The target was a DUF1854 domain-containing protein from the FCB group of bacteria, and the binder was an antibody Fv. All structures and binding outcomes here are computer predictions, not measurements.

Target sequence: MNLDAQQIKILKDEQGMKVRLNGETLPVDKVALAFPQSDPDRYVGLLDADGHEIGLIENPDKLDKESQDLLDRALREIYFVPTILEIRSVTSRGTSSQWEVVTDDGDRSFKIPDRDALNGSEAPALTITDESGKRYLIPDYWTMAREDREAIRDLLPDKVVRSRARRGARIR

Starting design: VH: EVQLQESGPSLVKPSQTLSLTCSVTGDSVSNLDLSWIRKFPGNKLEYMGYIFDDGDAEYHPSLKSRISITRDTSKNQYYLQLNSVTTEDTATYYCASIPKFVWGAGTTVTVSS VL: DIVLTQSPATLSVTPGDSVSLSCRASQSLSNTLHWYQQKSHESPRLLIKYVRALESGIPSRFSGSGSGTDFTLSINSVETEDFGMYFCQQLRAGKMTFGGGTKLEIK

The two are predicted to dock like this:
Amino acid sequence: MNLDAQQIKILKDEQGMKVRLNGETLPVDKVALAFPQSDPDRYVGLLDADGHEIGLIENPDKLDKESQDLLDRALREIYFVPTILEIRSVTSRGTSSQWEVVTDDGDRSFKIPDRDALNGSEAPALTITDESGKRYLIPDYWTMAREDREAIRDLLPDKVVRSRARRGARIR
Amino acid sequence: EVQLQESGPSLVKPSQTLSLTCSVTGDSVSNLDLSWIRKFPGNKLEYMGYIFDDGDAEYHPSLKSRISITRDTSKNQYYLQLNSVTTEDTATYYCASIPKFVWGAGTTVTVSS
Amino acid sequence: DIVLTQSPATLSVTPGDSVSLSCRASQSLSNTLHWYQQKSHESPRLLIKYVRALESGIPSRFSGSGSGTDFTLSINSVETEDFGMYFCQQLRAGKMTFGGGTKLEIK
């Protein structure tokens, strides 16, 4: 159901996010983009606790400013992938490791269960998924500082190892 | 903290070899990826090449026939040699460590008869 | 080679104005795009790394955005110390490319 952005208001209180529509205030459990890759600025779905769609906001730019700000913050919590700028430490215990990193969205501390948490399908980029499902980006492993590269060298997917550009170039 | 400083001649004659030194403090040259970059009088920046932490070097294709980047770990320095210079090599030369994002102050080299 | 095209070449503004500087890449980048300021007779000063990460000590009036091939450096309320040259730079797997620069000057 398409919601008229000019007739609704997004709210947040101690109990969480809510939407006011038709004179009622309904709890919103989750927000989601319908087209996160092809149209990430439009078509925002509001979902209830059962996962049913409360409604779809085609153009969030038509919301009042307060509603826009709340919705943007909620979407950012889900879809923003912090970029790892620096690795302070990676401490292994069995197959798992604890990461302490600096990102473009603040310092983060997280745990991965094993090396399969490092996705290298877009090598030399790495996407790391922590135990909670939160994702982090290393844009190009081979341009990181040496100490940062060494901190995770043993966890690398083979595709990232093989992607080292200077290995494919002849210099002499 | 890493610091870089260029040194060398400010004037070189055409057909001669330009030789520059970058002195490194705050870390070992063997722990850094180090580059030479130059800025031409038109404010155009050009990377010239890299020397990587393992000592291998890689050069811009347009310079590959006449450039050499080397290092001396005992002096904690790395070097640029550019052979057969012309007036088109007149530039300010920088040493830099990227991904550390550290630049030297630069040294201006004029190629003139 | 990846080509970085910066526009405009020159931007004349009054202190207090807000401005945006464009950098366009000839092929898609994986967020390996950085922004530098260079004033006369100085070395380049890193402002923004990896598209949007503000370098320590850089004022919050600077911000970066973009993805793929289109990147923007924004300065909210330009100050007199901000006049100078601005370069975008990419570094991917040891290949470094610079944009042609944008000169920010007083109107």

The site was mostly loops, with some helix and strand. It included the nonpolar F80, L85, P139 and A145, the acidic D104, and the basic R146, R149 and R166. Target residues carry no prefix, while H: and L: mark the binder's heavy and light chains, each numbered sequentially rather than by an antibody scheme. Each trial was compared with the template, the best design up to then.

## Trial 1: H:F52 and L:Y50

H:F52->Y + L:Y50->D changed a CDR-H2 ring resting on R166 and a CDR-L2 ring lying against T83, L85 and P139. Predicted binding was far looser, with no reliable pose. Putting a carboxylate on a largely nonpolar patch was a plausible cause, although neither substitution was tested alone.

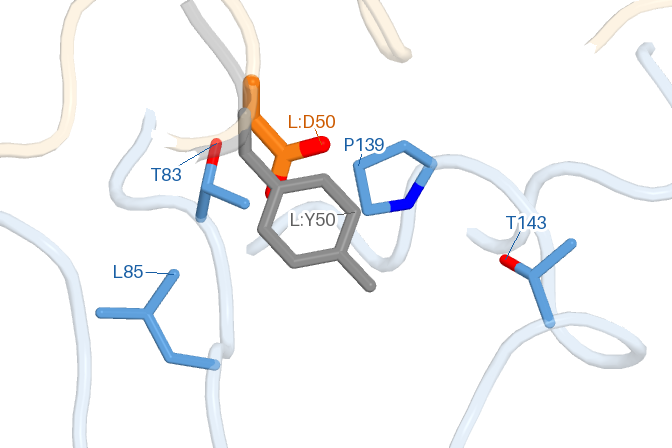
L:Y50->D laid onto the template's pose near T83, L85, P139 and T143, with the old side chain gray, the new one orange and target residues blue. Dashes in these pictures mark polar contacts in a single prediction; the description keeps to bonds found in a majority of the models.

## Trial 2: L:S30

L:S30->Y enlarged a CDR-L1 serine that only grazed P139. The variant was expected to bind about as well as the template. The tyrosine hydrogen-bonded to E122 and packed against E122, A125 and P139, so there was room for a ring, but the added contacts brought no clear benefit.

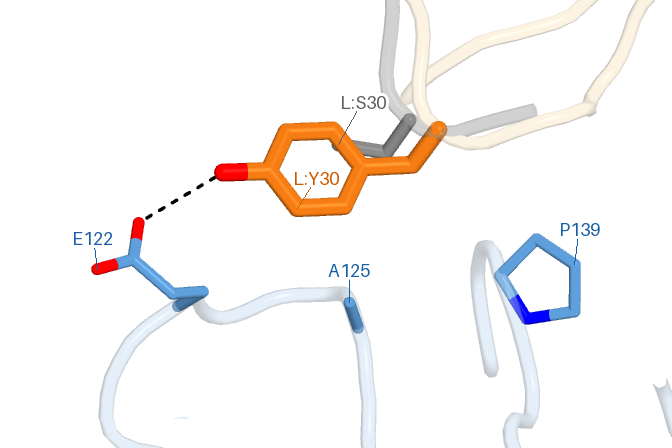
L:S30->Y with E122, A125 and P139.

## Trial 3: H:S30 and L:Y50

H:S30->D + L:Y50->I replaced a CDR-H1 serine brushing R146 and the tyrosine on T83, L85 and P139. The binder was predicted to attach far less firmly and could not be placed with confidence. Isoleucine is nonpolar but lacks tyrosine's flat face, which this patch may need; the aspartate could also have contributed.

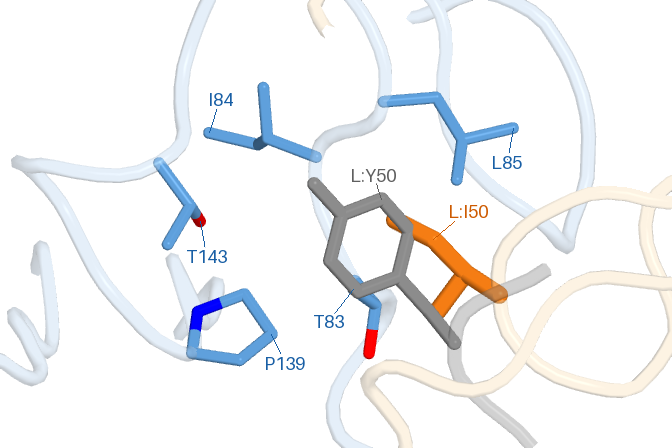
L:Y50->I with T83, I84, L85, P139 and T143.

## Trial 4: H:P99

H:P99->Y replaced the CDR-H3 proline that sat against A145. Computed binding became much looser, and no dependable pose emerged. The tyrosine may have been too large for the space, or the short loop may have relied on proline's rigidity.

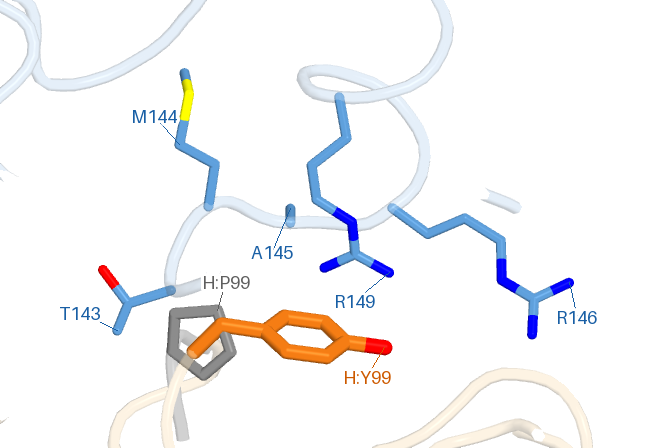
H:P99->Y with T143, M144, A145, R146 and R149.

## Trial 5: H:D53 and L:R52

H:D53->G + L:R52->L removed charges from both chains. In CDR-H2, H:D53 had formed salt bridges with R146 and R149; in CDR-L2, L:R52 had paired with D104 and leaned on F80. The variant was expected to bind far less tightly and had no convincing pose. Lost charge pairing was a likely reason, but the trial could not show which side mattered.

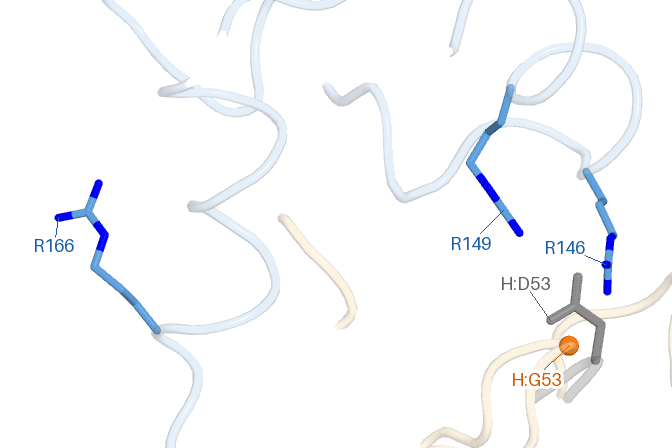
H:D53->G with R146, R149 and R166.

## Trial 6: H:D56 and L:S30

H:D56->I + L:S30->T altered a CDR-H2 aspartate without steady target contact and the serine at the edge of P139. The binder was predicted to attach more firmly, and it became the template. L:T30 packed on A125 and hydrogen-bonded to the backbone of P139, while H:I56 still made no lasting contact. Threonine's methyl and hydroxyl seemed to suit this spot, though the gain belonged to the pair.

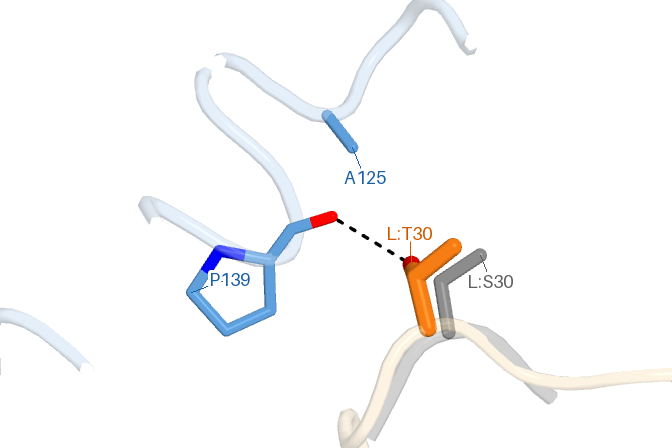
L:S30->T with A125 and P139.

## Trial 7: H:S30 and H:D53

H:S30->Y + H:D53->F put rings in place of the serine, whose backbone now hydrogen-bonded to R146, and the aspartate paired with R146 and R149. Modelled binding was looser. H:Y30 only skimmed R146, and H:F53 lay against both arginines with no charge to offer. H:F52 shifted from R166 to W142, and H:D54 lost its salt bridge to R166. The new packing apparently did not repay the lost polar contacts.

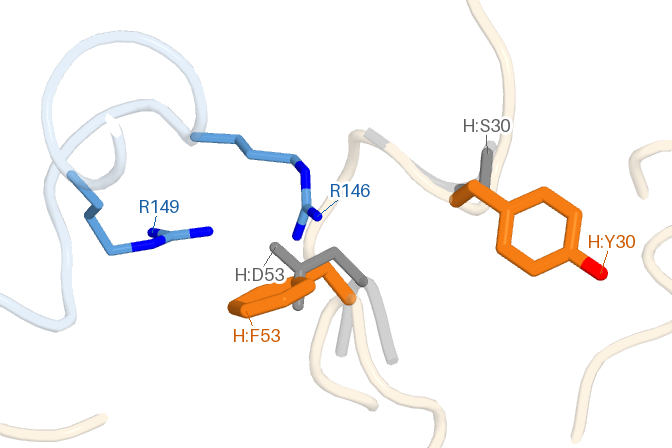
H:S30->Y + H:D53->F with R146 and R149.

## Trial 8: H:I56 and H:P99

H:I56->L + H:P99->L changed an isoleucine with no steady contact and the proline, which in this template rested on T143. The variant was expected to bind much less tightly, and its placement was uncertain. Together with trial 4, this suggested that the position needed proline's compact, constrained shape.

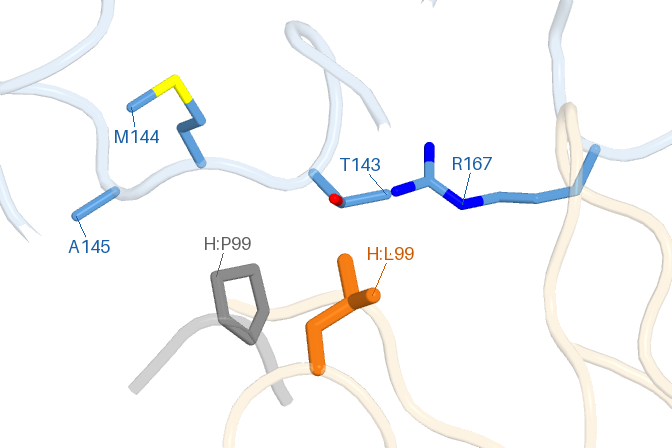
H:P99->L with T143, M144, A145 and R167.

## Trial 9: H:G55 and L:L91

H:G55->A + L:L91->F enlarged a CDR-H2 glycine without stable target contact and a CDR-L3 leucine touching T143. The binder was predicted to attach with about equal firmness. L:F91 also rested on T143, and H:A55 made no steady contact. L:R52 gained packing on D104, while L:T30 lost its hydrogen bond to P139. Either nonpolar side chain seemed able to cover T143.

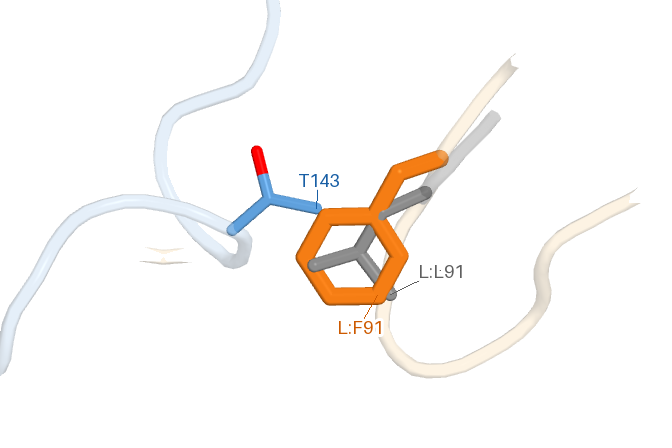
L:L91->F with T143.

## Trial 10: H:N31 and H:F52

H:N31->S + H:F52->W changed a CDR-H1 asparagine in light contact with R146 and the phenylalanine on R166. Computed binding held roughly steady. H:S31 stayed at the fringe of R146, H:W52 packed against W142 and R164, and H:P99 gained contact with A145. H:D54 lost its salt bridge to R166, so gains and losses may have cancelled.

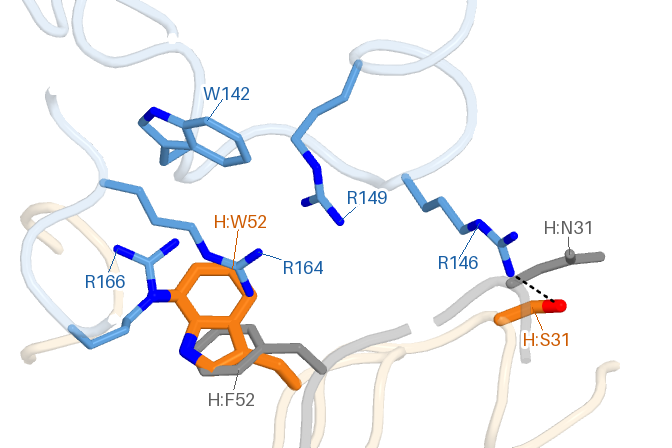
H:N31->S + H:F52->W with W142, R146, R149, R164 and R166.

## Trial 11: L:N31 and L:R92

L:N31->I + L:R92->Y replaced a CDR-L1 asparagine packed on L137 and P139 and a CDR-L3 arginine that brushed A123, P124, D140 and T143. The variant was expected to bind far less tightly, with no trustworthy pose. Branching may have crowded P139, or the lost positive charge near D140 may have mattered.

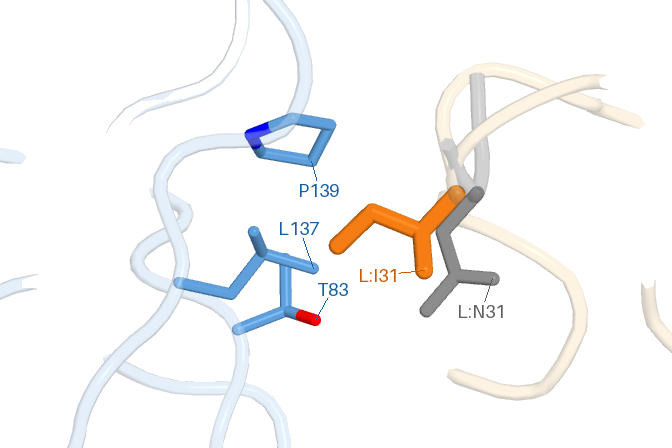
L:N31->I laid onto the template's pose near T83, L137 and P139.

## Trial 12: L:R52

L:R52->D reversed the charge of the arginine that lay on F80 and paired with D104. The binder was predicted to attach far less firmly, and no pose was well supported. Aspartate would repel D104 and be too short to cover F80. Losing this arginine may therefore also explain trial 5.

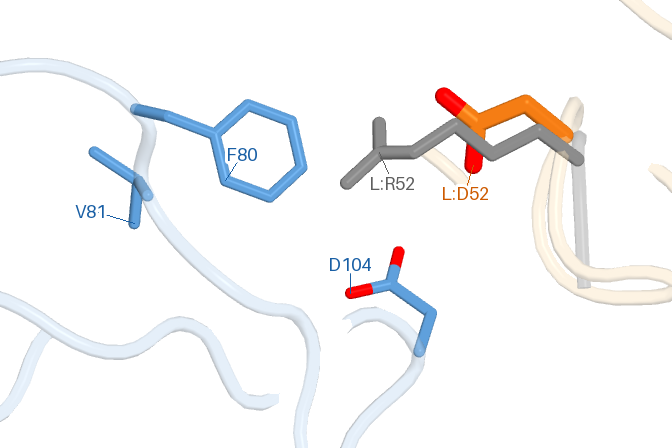
L:R52->D laid onto the template's pose near F80, V81 and D104.

## Trial 13: H:A57

H:A57->L lengthened a CDR-H2 alanine that had no steady target contact. Predicted binding was tighter, and the variant became the template. The leucine only grazed G168, A169 and I171, but H:I51 now packed on I171 and H:G55 formed a backbone-to-backbone hydrogen bond with it. L:R52 added packing on D104, while H:F52, H:D54 and H:E58 lost their contacts with R166. The leucine probably encouraged the target's C-terminal tail to settle differently along CDR-H2.

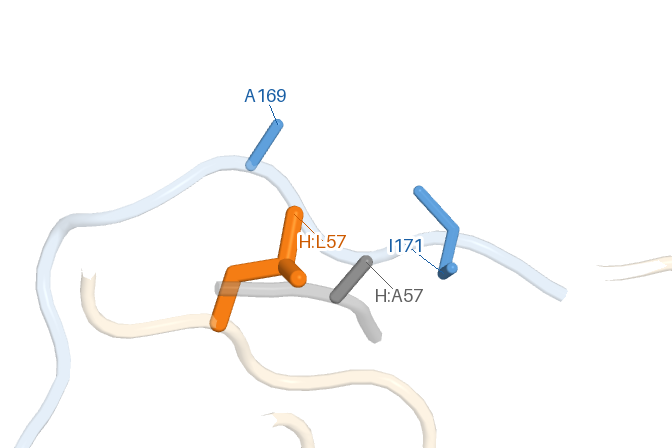
H:A57->L with A169 and I171.

## Trial 14: H:D53 and L:T30

H:D53->A + L:T30->M removed the aspartate paired with R146 and R149 and the threonine contacting A125 and the P139 backbone. The variant was expected to bind about as well as the template. H:A53 still touched R146, and L:M30 packed on P139. H:N31 now hydrogen-bonded to R146 through its backbone and packed against it, while L:N31 left L137. The H:D53 salt bridges thus looked dispensable here, so the loss in trial 7 may have owed more to bulk than to charge.

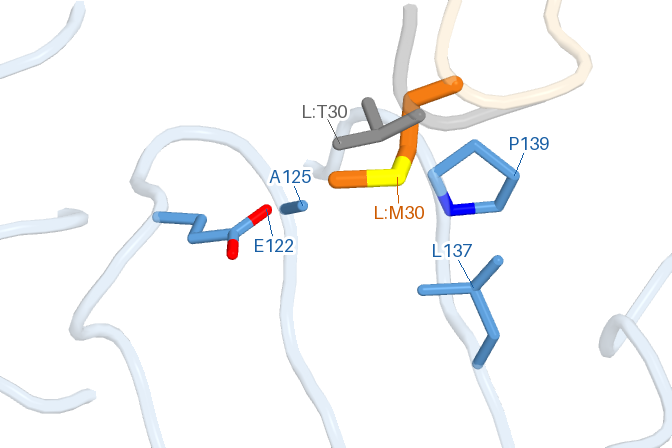
L:T30->M with E122, A125, L137 and P139.

## Trial 15: H:L32 and H:I98

H:L32->I + H:I98->T changed residues in CDR-H1 and CDR-H3, neither in steady contact with the target. The binder was predicted to attach more firmly, and both substitutions were kept. Neither new residue made a lasting contact either. Elsewhere, L:T30 gained packing on E122, L:N31 hydrogen-bonded to T83 and L:R92 to the backbone of A123, while H:P99 left T143. The effect was presumably indirect, perhaps through loop shape.

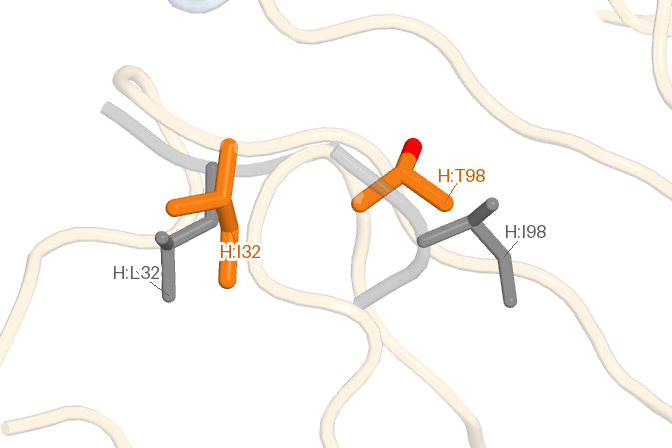
H:L32->I + H:I98->T, with no target residue close enough to be drawn.

## Overall design

The trial 15 variant was the best overall, carrying H:L32->I + H:D56->I + H:A57->L + H:I98->T + L:S30->T. It was predicted to bind far more tightly than the starting design, with moderate confidence in the modelled interface.

Final design: VH: EVQLQESGPSLVKPSQTLSLTCSVTGDSVSNIDLSWIRKFPGNKLEYMGYIFDDGILEYHPSLKSRISITRDTSKNQYYLQLNSVTTEDTATYYCASTPKFVWGAGTTVTVSS VL: DIVLTQSPATLSVTPGDSVSLSCRASQSLTNTLHWYQQKSHESPRLLIKYVRALESGIPSRFSGSGSGTDFTLSINSVETEDFGMYFCQQLRAGKMTFGGGTKLEIK

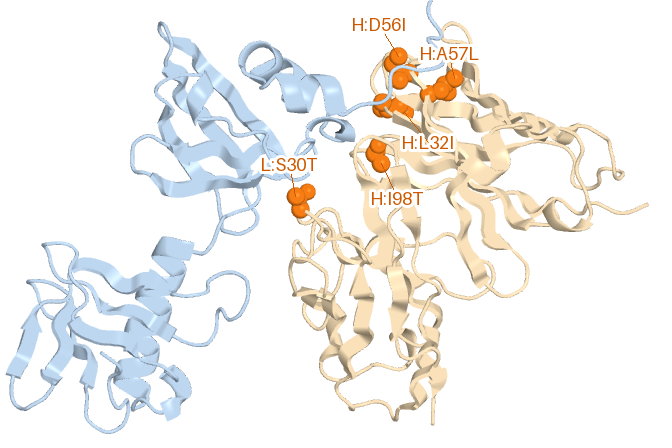
The whole final complex, with the target pale blue, the binder pale orange and side chains that differ from the start as orange spheres.

## What the target wants

The predictions favored a long, positive side chain at L:R52, against F80 and D104, and a proline at H:P99, against M144 and A145. They also supported keeping the L:Y50 ring on L85 and P139, and the polar L:N31 and L:R92 near T83 and A123, though these were changed only in pairs.

Other positions looked more tolerant. L:T30 offered packing and a hydrogen bond to the P139 backbone, but larger residues also fitted there. L:L91 accepted phenylalanine against T143, and H:F52 accepted tryptophan against W142 and R164. In the final model, H:D53 paired with R146 and R149, although alanine was tolerated, and R164 met both the acidic H:D54 and the nonpolar H:I56. Leucine at H:57 improved predicted binding by itself despite little direct contact.

The predictions argued most clearly against an acid at L:52 and a large side chain at H:99. Replacing L:Y50, changing L:N31 and L:R92 together, or putting rings at both H:30 and H:53 also went with weaker predicted binding.